# Mutating a nanobody against RsfS

The target is ribosomal silencing factor RsfS from Chromobacterium violaceum.

Target sequence: MEIQEISKLAIEALEDIKGKDIIELDTSKLTSLFQRMIVATGDSNRQVKALANSVQVKLKEAGVDIVGSEGHESGEWVLVDAGDVVVHVMLPAVRDYYDIEALWGGQKPSFAVGAAKPWSAV

Starting nanobody: QWQLVESGGGLVQAGGSLRLSCTASGFRFSDYVFGWYRQTAGNEREWVAFIGFTGYTKYADSVKGRFTISRDNAKNTVYLQMNSLKPEDTAVYYCAAGDGLPPFRPKYWGQGTPVTVSS

The predicted pose of the binder on its target:
């Protein structure tokens, strides 16, 4: 399955559970460890966990291998590692604190339904 | 075999400056982001500073304006310039490398370099 298709499915899975501020970042120019990063916000620990689970289920159903996942215990930040595509789901305060979009030179994804926020320098 | 080696720690008077270095080997330096953490006895490690792939930086509020993180990809080295040091900055300082997920996924840790700031 092509990376763009994997990203589309992950974004759809986040939208299914009403994920907020969904963005996709092209990381291939900055690191060789993965090719795309998707970031989304959940309003509660429970929703963050549900969003991450939705991504895992949808990707597994499409035949995408999940390399790993971390952060399920707290639900403040959950990572879903699908190899070339990495998905972060965070509480709003966690996302603001780490400013992960600015780290990766954030851009508004052309197919995301959520508005991309501009990165900020600290 | 990966390695992160910190150096430059020591004893300094309040108001003084130190520059910490962290030299990396055993992995492709440019693929990683780096941070500095510090720890006092009996406490959890505290995040201090972060530097991304392109030189984007972020600092803990307690050090903002006094500390500067930098990286030199040609030397596989990360630096922490610490100015206007306070006794509260006394800690063991750790360099960490991660794949861009610094809140709870540092992949490599150094052994630490002690810093003591006397009043």
């Amino acid at each position: 399955m092509e990376i763009q298709e994997i990203s589309k499915l992950a974004i759809e899975a986040l939208e299914d559970i009403k994920g907020k501020d969904i963005i996709e970042l092209d990381t291939s120019k900055l690191t060789s460890l993965f090719q795309r990063m998707i970031v989304a916000t959940g309003d509660s620990n429970r929703q963050v966990k549900a969003l991450a689970n939705s991504v895992q289920v949808k990707l597994k159903e499409a035949g995408v291998d999940i390399v790993g996942s971390e952060g399920h215990e707290s639900g403040e930040w959950v990572l879903v590692d699908a190899g070339d595509v990495v998905v972060h789901v965070m509480l709003p305060a966690v996302r603001d604190y780490y400013d992960i979009e600015a780290l990766w030179g954030g851009q508004k994804p052309s197919f995301a339904v959520g508005a991309a926020k501009p990165w900020s320098a600290v | 075999q990966w390695q992160l080696v910190e150096s430059g720690g020591g004893l300094v008077q309040a108001g003084g400056s130190l520059r910490l270095s962290c030299t990396a080997s055993g992995f492709r330096f440019s693929d990683y982001v780096f941070g500095w953490y510090r720890q006092t006895a009996g406490n959890e490690r505290e995040w201090v500073a972060f530097i991304g792939f392109t030189g984007y930086t972020k600092y803990a509020d307690s050090v903002k304006g006094r500390f500067t993180i930098s990286r030199d990809n040609a030397k596989n080295t990360v630096y922490l310039q610490m100015n206007s040091l306070k006794p509260e900055d006394t800690a063991v300082y750790y360099c960490a490398a991660g794949d861009g997920l610094p809140p709870f996924r540092p992949k490599y840790w150094g052994q630490g370099t002690p810093v003591t700031v006397s009043s």

The site on RsfS spans a loop from Leu30 to Phe34, strand residues including Glu70, Trp77, Leu79 and Asp81, and a largely hydrophobic helical stretch carrying Tyr98, Leu103 and Trp104.

All structures and binding effects here are computed, not measured. Each chain is numbered sequentially, without an antibody scheme. Mutations are always in the binder, and each mutant is built on and compared with the current lead, the best design so far.

## Glutamate 31, tryptophan 33, valine 52, isoleucine 103

Q: What comes of glutamate in place of Asp31, tryptophan in place of Val33, valine in place of Gly52 and isoleucine in place of Pro103?

A: The mutant scores below the starting design, which stays. The mutations span all three CDRs, but neither design docks reliably, so contacts offer no explanation.

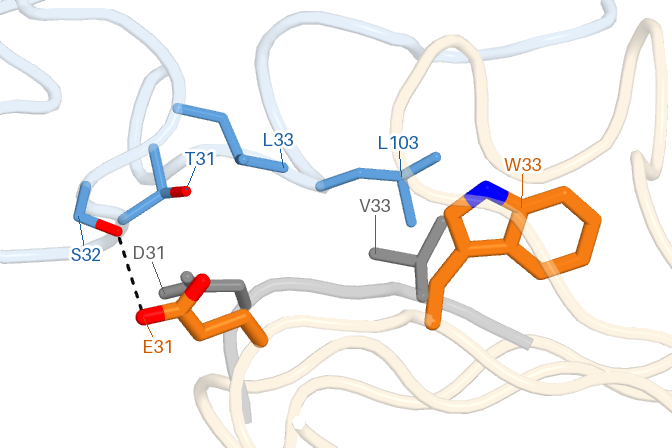
Glutamate 31 and tryptophan 33 (orange) replace the old side chains (gray), with target Thr31, Ser32, Leu33 and Leu103 in blue. Here and below, any dashes link polar atoms that lie close in one sampled model; a bond that most other predictions lack is treated as absent in the text.

## Leucine 103

Q: What does leucine in place of Pro103 do in CDR3?

A: Computed binding barely moves. The binder's placement remains uncertain, and proline stays.

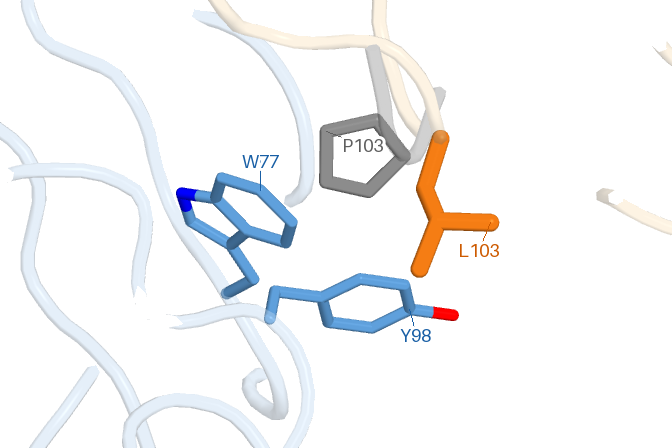
Leucine in place of Pro103, with target Trp77 and Tyr98.

## Isoleucine 53, tyrosine 99

Q: How about isoleucine in place of Phe53 and tyrosine in place of Asp99?

A: This pair comes out ahead in the prediction and becomes the current lead. A credible pose now appears. In CDR2, Ile53 rests against target Leu30 and Trp104 and forms a backbone-to-backbone hydrogen bond with target Leu103. In CDR3, Tyr99 meets target Leu33, Phe34 and Trp104. Both suit these oily surroundings, but neither can be credited alone.

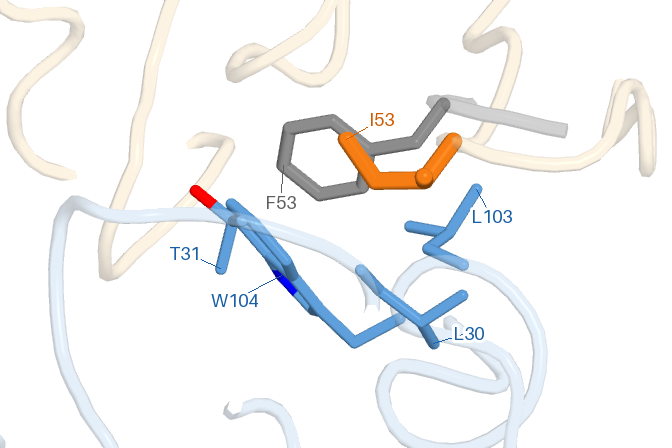
Isoleucine in place of Phe53, with target Leu30, Thr31, Leu103 and Trp104.

## Isoleucine 33

Q: What follows from isoleucine in place of Val33 in CDR1?

A: Computed binding goes up, and the mutation is carried forward. Both side chains touch target Leu103 and Trp104, while binder Leu101 gains contact with target Tyr98, Ile100 and Leu103. The extra carbon may help this particular design settle against the helical stretch.

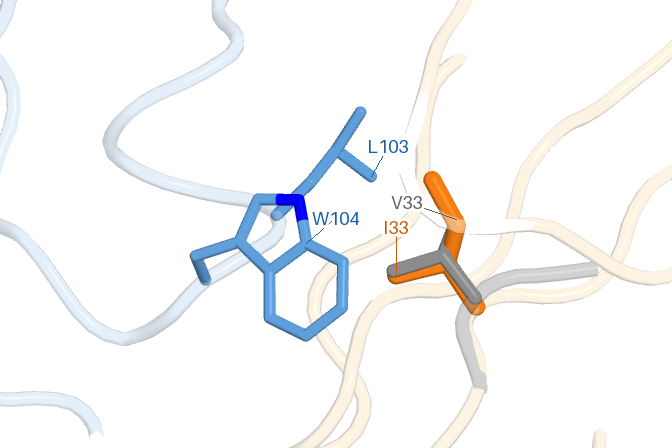
Isoleucine in place of Val33, with target Leu103 and Trp104.

## Phenylalanine 30, isoleucine 56, tryptophan 99, aspartate 104

Q: What happens with phenylalanine in place of Ser30, isoleucine in place of Tyr56, tryptophan in place of Tyr99 and aspartate in place of Phe104?

A: The mutant is predicted to bind worse and is dropped. CDR2 position 56 loses its hydrogen bond to target Asp99, retaining only target Ala102. CDR3 position 104 lets go of the strand surface around target Trp77. Trp99 touches more residues but trades a hydrogen bond to target Asp81 for one to target Trp104, and position 30 stays peripheral. The losses may outweigh the gains, though no mutation is isolated.

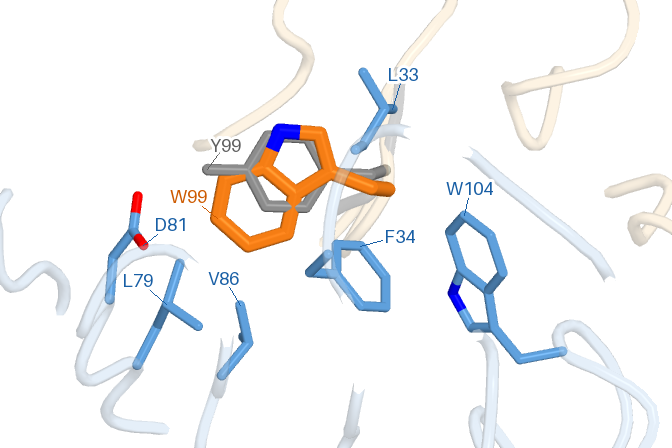
Tryptophan in place of Tyr99, with target Leu33, Phe34, Asp81 and Trp104.

## Leucine 31

Q: How does leucine in place of Asp31 fare in CDR1?

A: It scores far below the current lead and is discarded. Asp31 nestles against target Thr31, Ser32 and Leu33, hydrogen bonding with the first two. Leucine's similarly sized side chain cannot form hydrogen bonds, which may be why the mutant has no dependable pose.

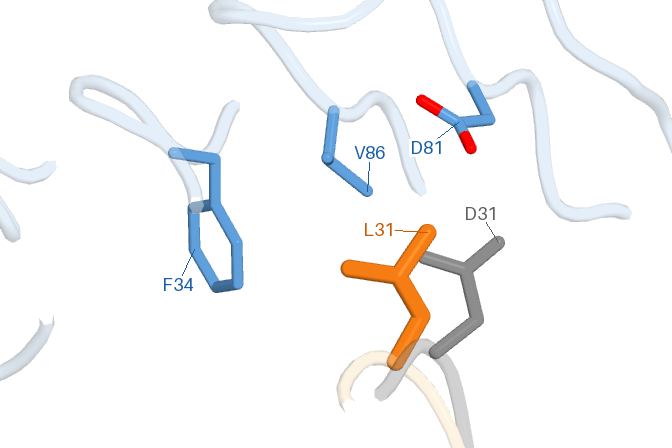
Leucine in place of Asp31, with the old binder overlaid on the new pose and target Phe34, Asp81 and Val86.

## Serine 31, leucine 32

Q: And serine in place of Asp31 with leucine in place of Tyr32?

A: Computed binding goes down sharply, so neither is kept. In the current lead, Asp31 grips the target loop and Tyr32 leans on target Leu33; the mutant cannot be placed with confidence. Serine may be too short to stand in for aspartate, but the missing ring could also matter.

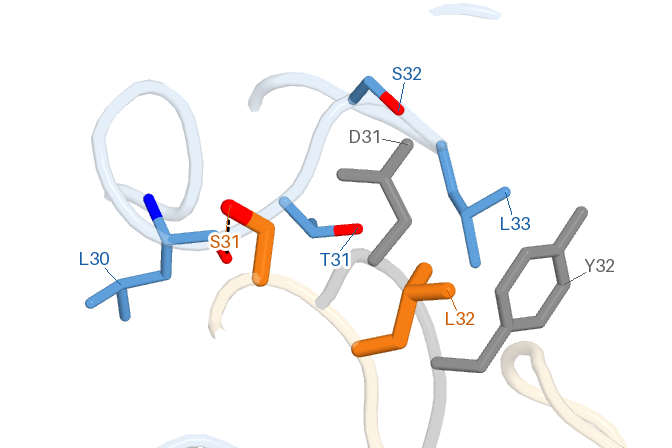
Serine 31 and leucine 32, with the target loop from Leu30 to Leu33.

## Asparagine 98

Q: What does asparagine in place of Gly98 do in CDR3?

A: The prediction is about level, and glycine stays. Either residue only grazes target Trp104. Elsewhere, binder Trp47 gains a hydrogen bond to target Tyr97, while binder Tyr99 loses one to target Asp81.

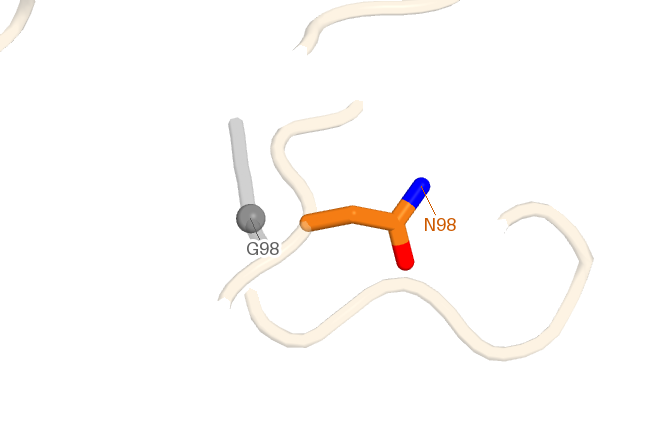
Asparagine in place of Gly98, with no target residue close enough to draw.

## Valine 102

Q: What about valine in place of Pro102 in CDR3?

A: The two designs score alike, so the current lead stands. Both residues contact target Tyr98, suggesting that this contact does not require proline's ring. Binder Leu101 loses packing, while framework Trp47 gains some.

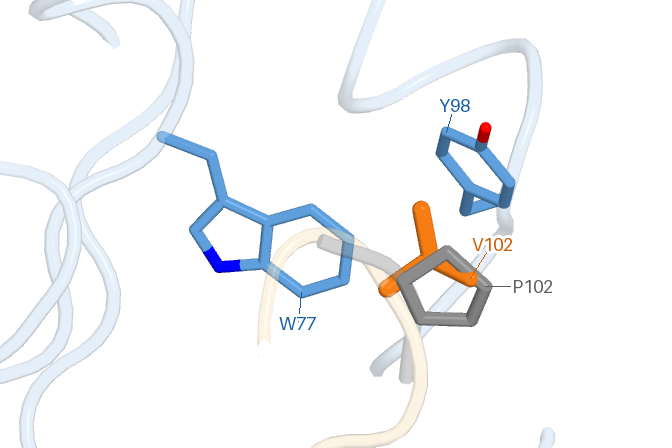
Valine in place of Pro102, with target Trp77 and Tyr98.

## Alanine 33, aspartate 99

Q: What results from alanine in place of Ile33 and aspartate in place of Tyr99?

A: Computed binding holds roughly steady, and the pair is not adopted. Ala33 reaches target Trp104 but not Leu103, and binder Asp99 merely brushes the tyrosine's hydrophobic partners. The pose shifts, however: binder Thr54 meets target Leu30, and the backbone of binder Gly100 hydrogen bonds to target His88. These gains may offset the losses.

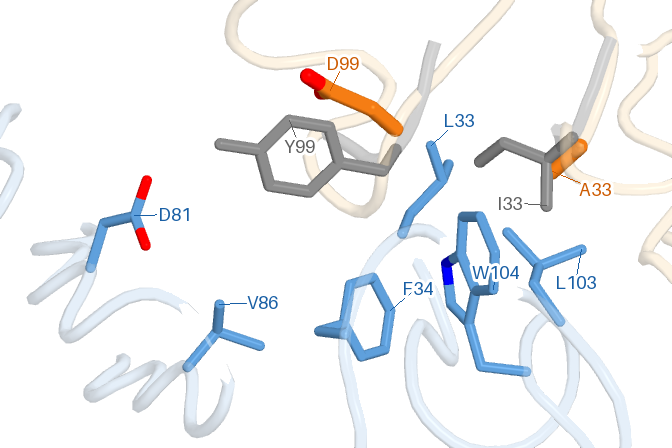
Aspartate 99 and alanine 33, with target Leu33, Phe34, Leu103 and Trp104.

## Tyrosine 104

Q: How does tyrosine in place of Phe104 compare?

A: It comes out about even in the prediction, and phenylalanine stays. Phe104 lies against target Glu70, Trp77, Val78 and Leu79, whereas Tyr104 only skims target Glu76. New contacts from binder Trp47 and Phe50 to target Tyr98 might compensate, but the contacts do not clearly explain the tie.

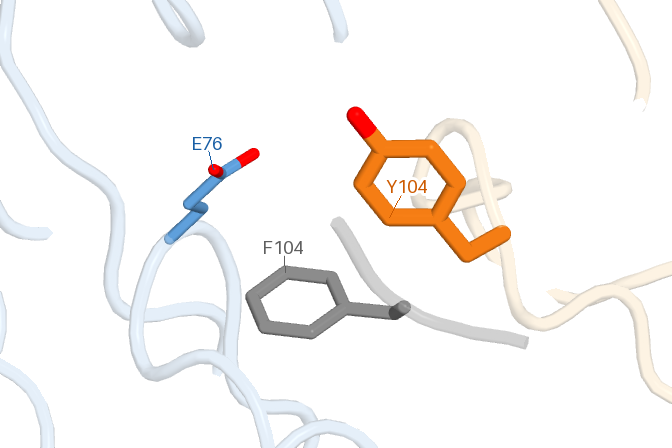
Tyrosine in place of Phe104, with the old binder overlaid on the new pose and target Glu76.

## Methionine 51

Q: What is the effect of methionine in place of Ile51 in CDR2?

A: Predicted binding is much the same, so isoleucine remains. Both residues hardly reach target Leu103, suggesting a marginal role at the interface.

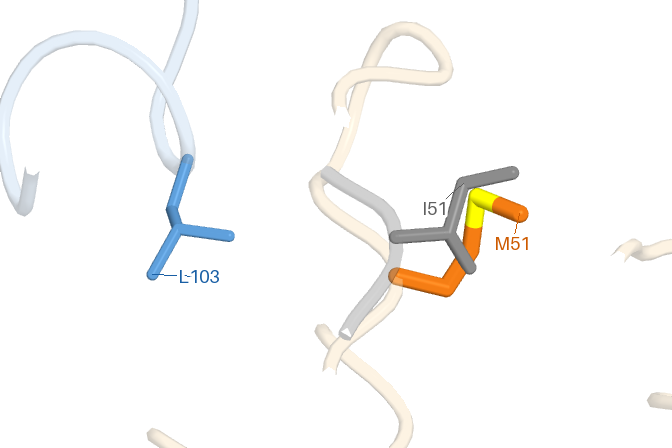
Methionine in place of Ile51, with target Leu103.

## Leucine 31, serine 32, phenylalanine 53, proline 104

Q: What comes of leucine in place of Asp31, serine in place of Tyr32, phenylalanine in place of Ile53 and proline in place of Phe104?

A: The mutant comes out far behind in the prediction and is set aside. Residues touching the target's loop, helical stretch and strands change together, and no reliable pose survives. Leucine 31 alone causes a similar collapse, so the others' share is unknown.

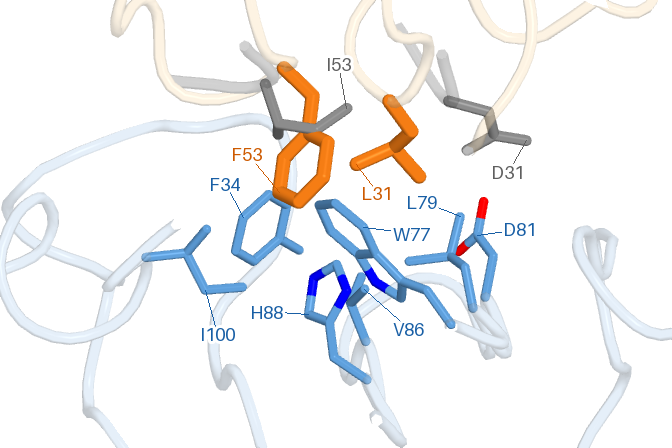
Leucine 31 and phenylalanine 53, with the old binder overlaid on the new pose and target Phe34, Trp77, Leu79 and His88.

## Histidine 31

Q: How does histidine in place of Asp31 fare?

A: It scores below the current lead, so aspartate stays. Histidine preserves the hydrogen bonds to target Thr31 and Ser32 but loses contact with target Leu33. Its polar ring plausibly holds the pose while fitting the loop less well than a compact carboxylate.

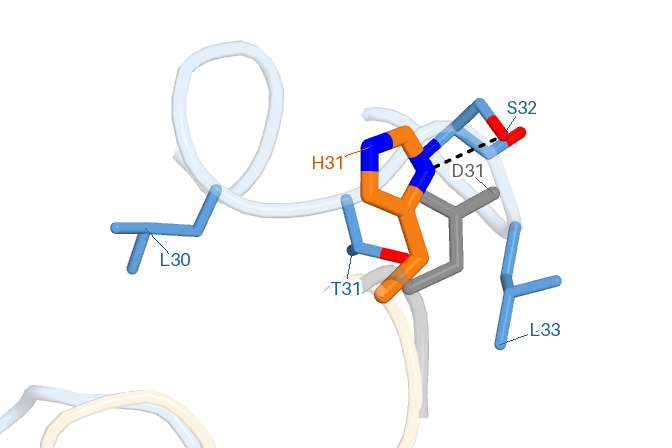
Histidine in place of Asp31, with the target loop from Leu30 to Leu33.

## Valine 53, aspartate 99, tyrosine 101, alanine 102

Q: What happens with valine in place of Ile53, aspartate in place of Tyr99, tyrosine in place of Leu101 and alanine in place of Pro102?

A: The mutant is predicted to bind far better and becomes the current lead. Val53 keeps isoleucine's contacts, while CDR3 rearranges. Where Leu101 touches target Trp77 and the helical stretch, Tyr101 lies against target Glu70, Leu79 and Asp81. It hydrogen bonds to that aspartate, a bond that position 99 gives up along with most of its packing. Ala102 exchanges proline's contact with target Tyr98 for a backbone hydrogen bond to target Trp104.

Tyrosine's ring and hydroxyl suit this partly oily, partly acidic surface, and removing proline may free the backbone. Still, the credit belongs to the four mutations jointly.

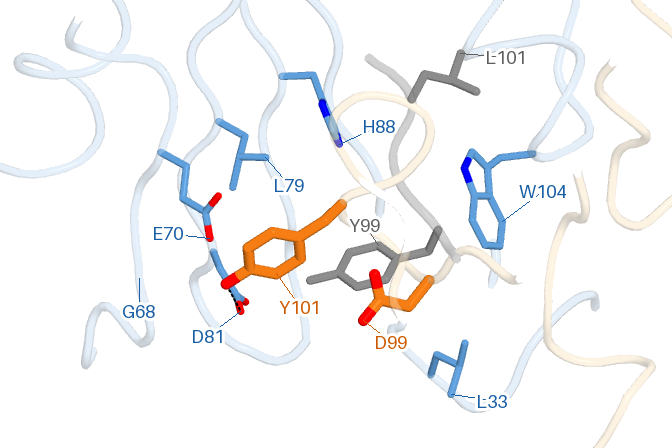
Tyrosine 101 and aspartate 99, with the old binder overlaid on the new pose and target Glu70, Leu79, Asp81 and Trp104.

## The final design and what RsfS favors

That last mutant is the best overall and scores far above the start, from which it differs by Ile33, Val53, Tyr101 and Ala102.

Final sequence: QWQLVESGGGLVQAGGSLRLSCTASGFRFSDYIFGWYRQTAGNEREWVAFIGVTGYTKYADSVKGRFTISRDNAKNTVYLQMNSLKPEDTAVYYCAAGDGYAPFRPKYWGQGTPVTVSS

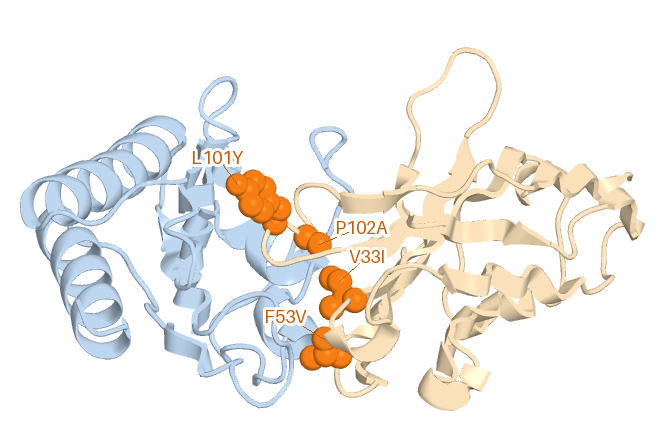
The final complex, with the target pale blue, the binder pale orange and side chains that differ from the start as orange spheres.

At the target's loop, the predictions favor binder Asp31 hydrogen bonding to target Thr31 and Ser32, with aromatic binder Tyr32 alongside. Around target Leu103 and Trp104, they favor modest, branched hydrophobic residues at binder positions 33 and 53. Binder Trp47, Phe50 and Tyr56 add aromatic cover along that stretch, and binder Lys58 forms a salt bridge with target Asp99.

Across the strands, the favored CDR3 presents rings at positions 101 and 104, with Pro103 packed between target Trp77 and the helical stretch, and binder Arg105 paired with target Glu70. Small binder residues Gly100 and Ala102 supply backbone hydrogen bonds.

The predictions argue most clearly against replacing binder Asp31, especially with leucine, and more tentatively against removing the rings at binder positions 56 and 104 together. They show no gain from the mutations at peripheral binder positions 51 and 98, and no general need for bulk at 99.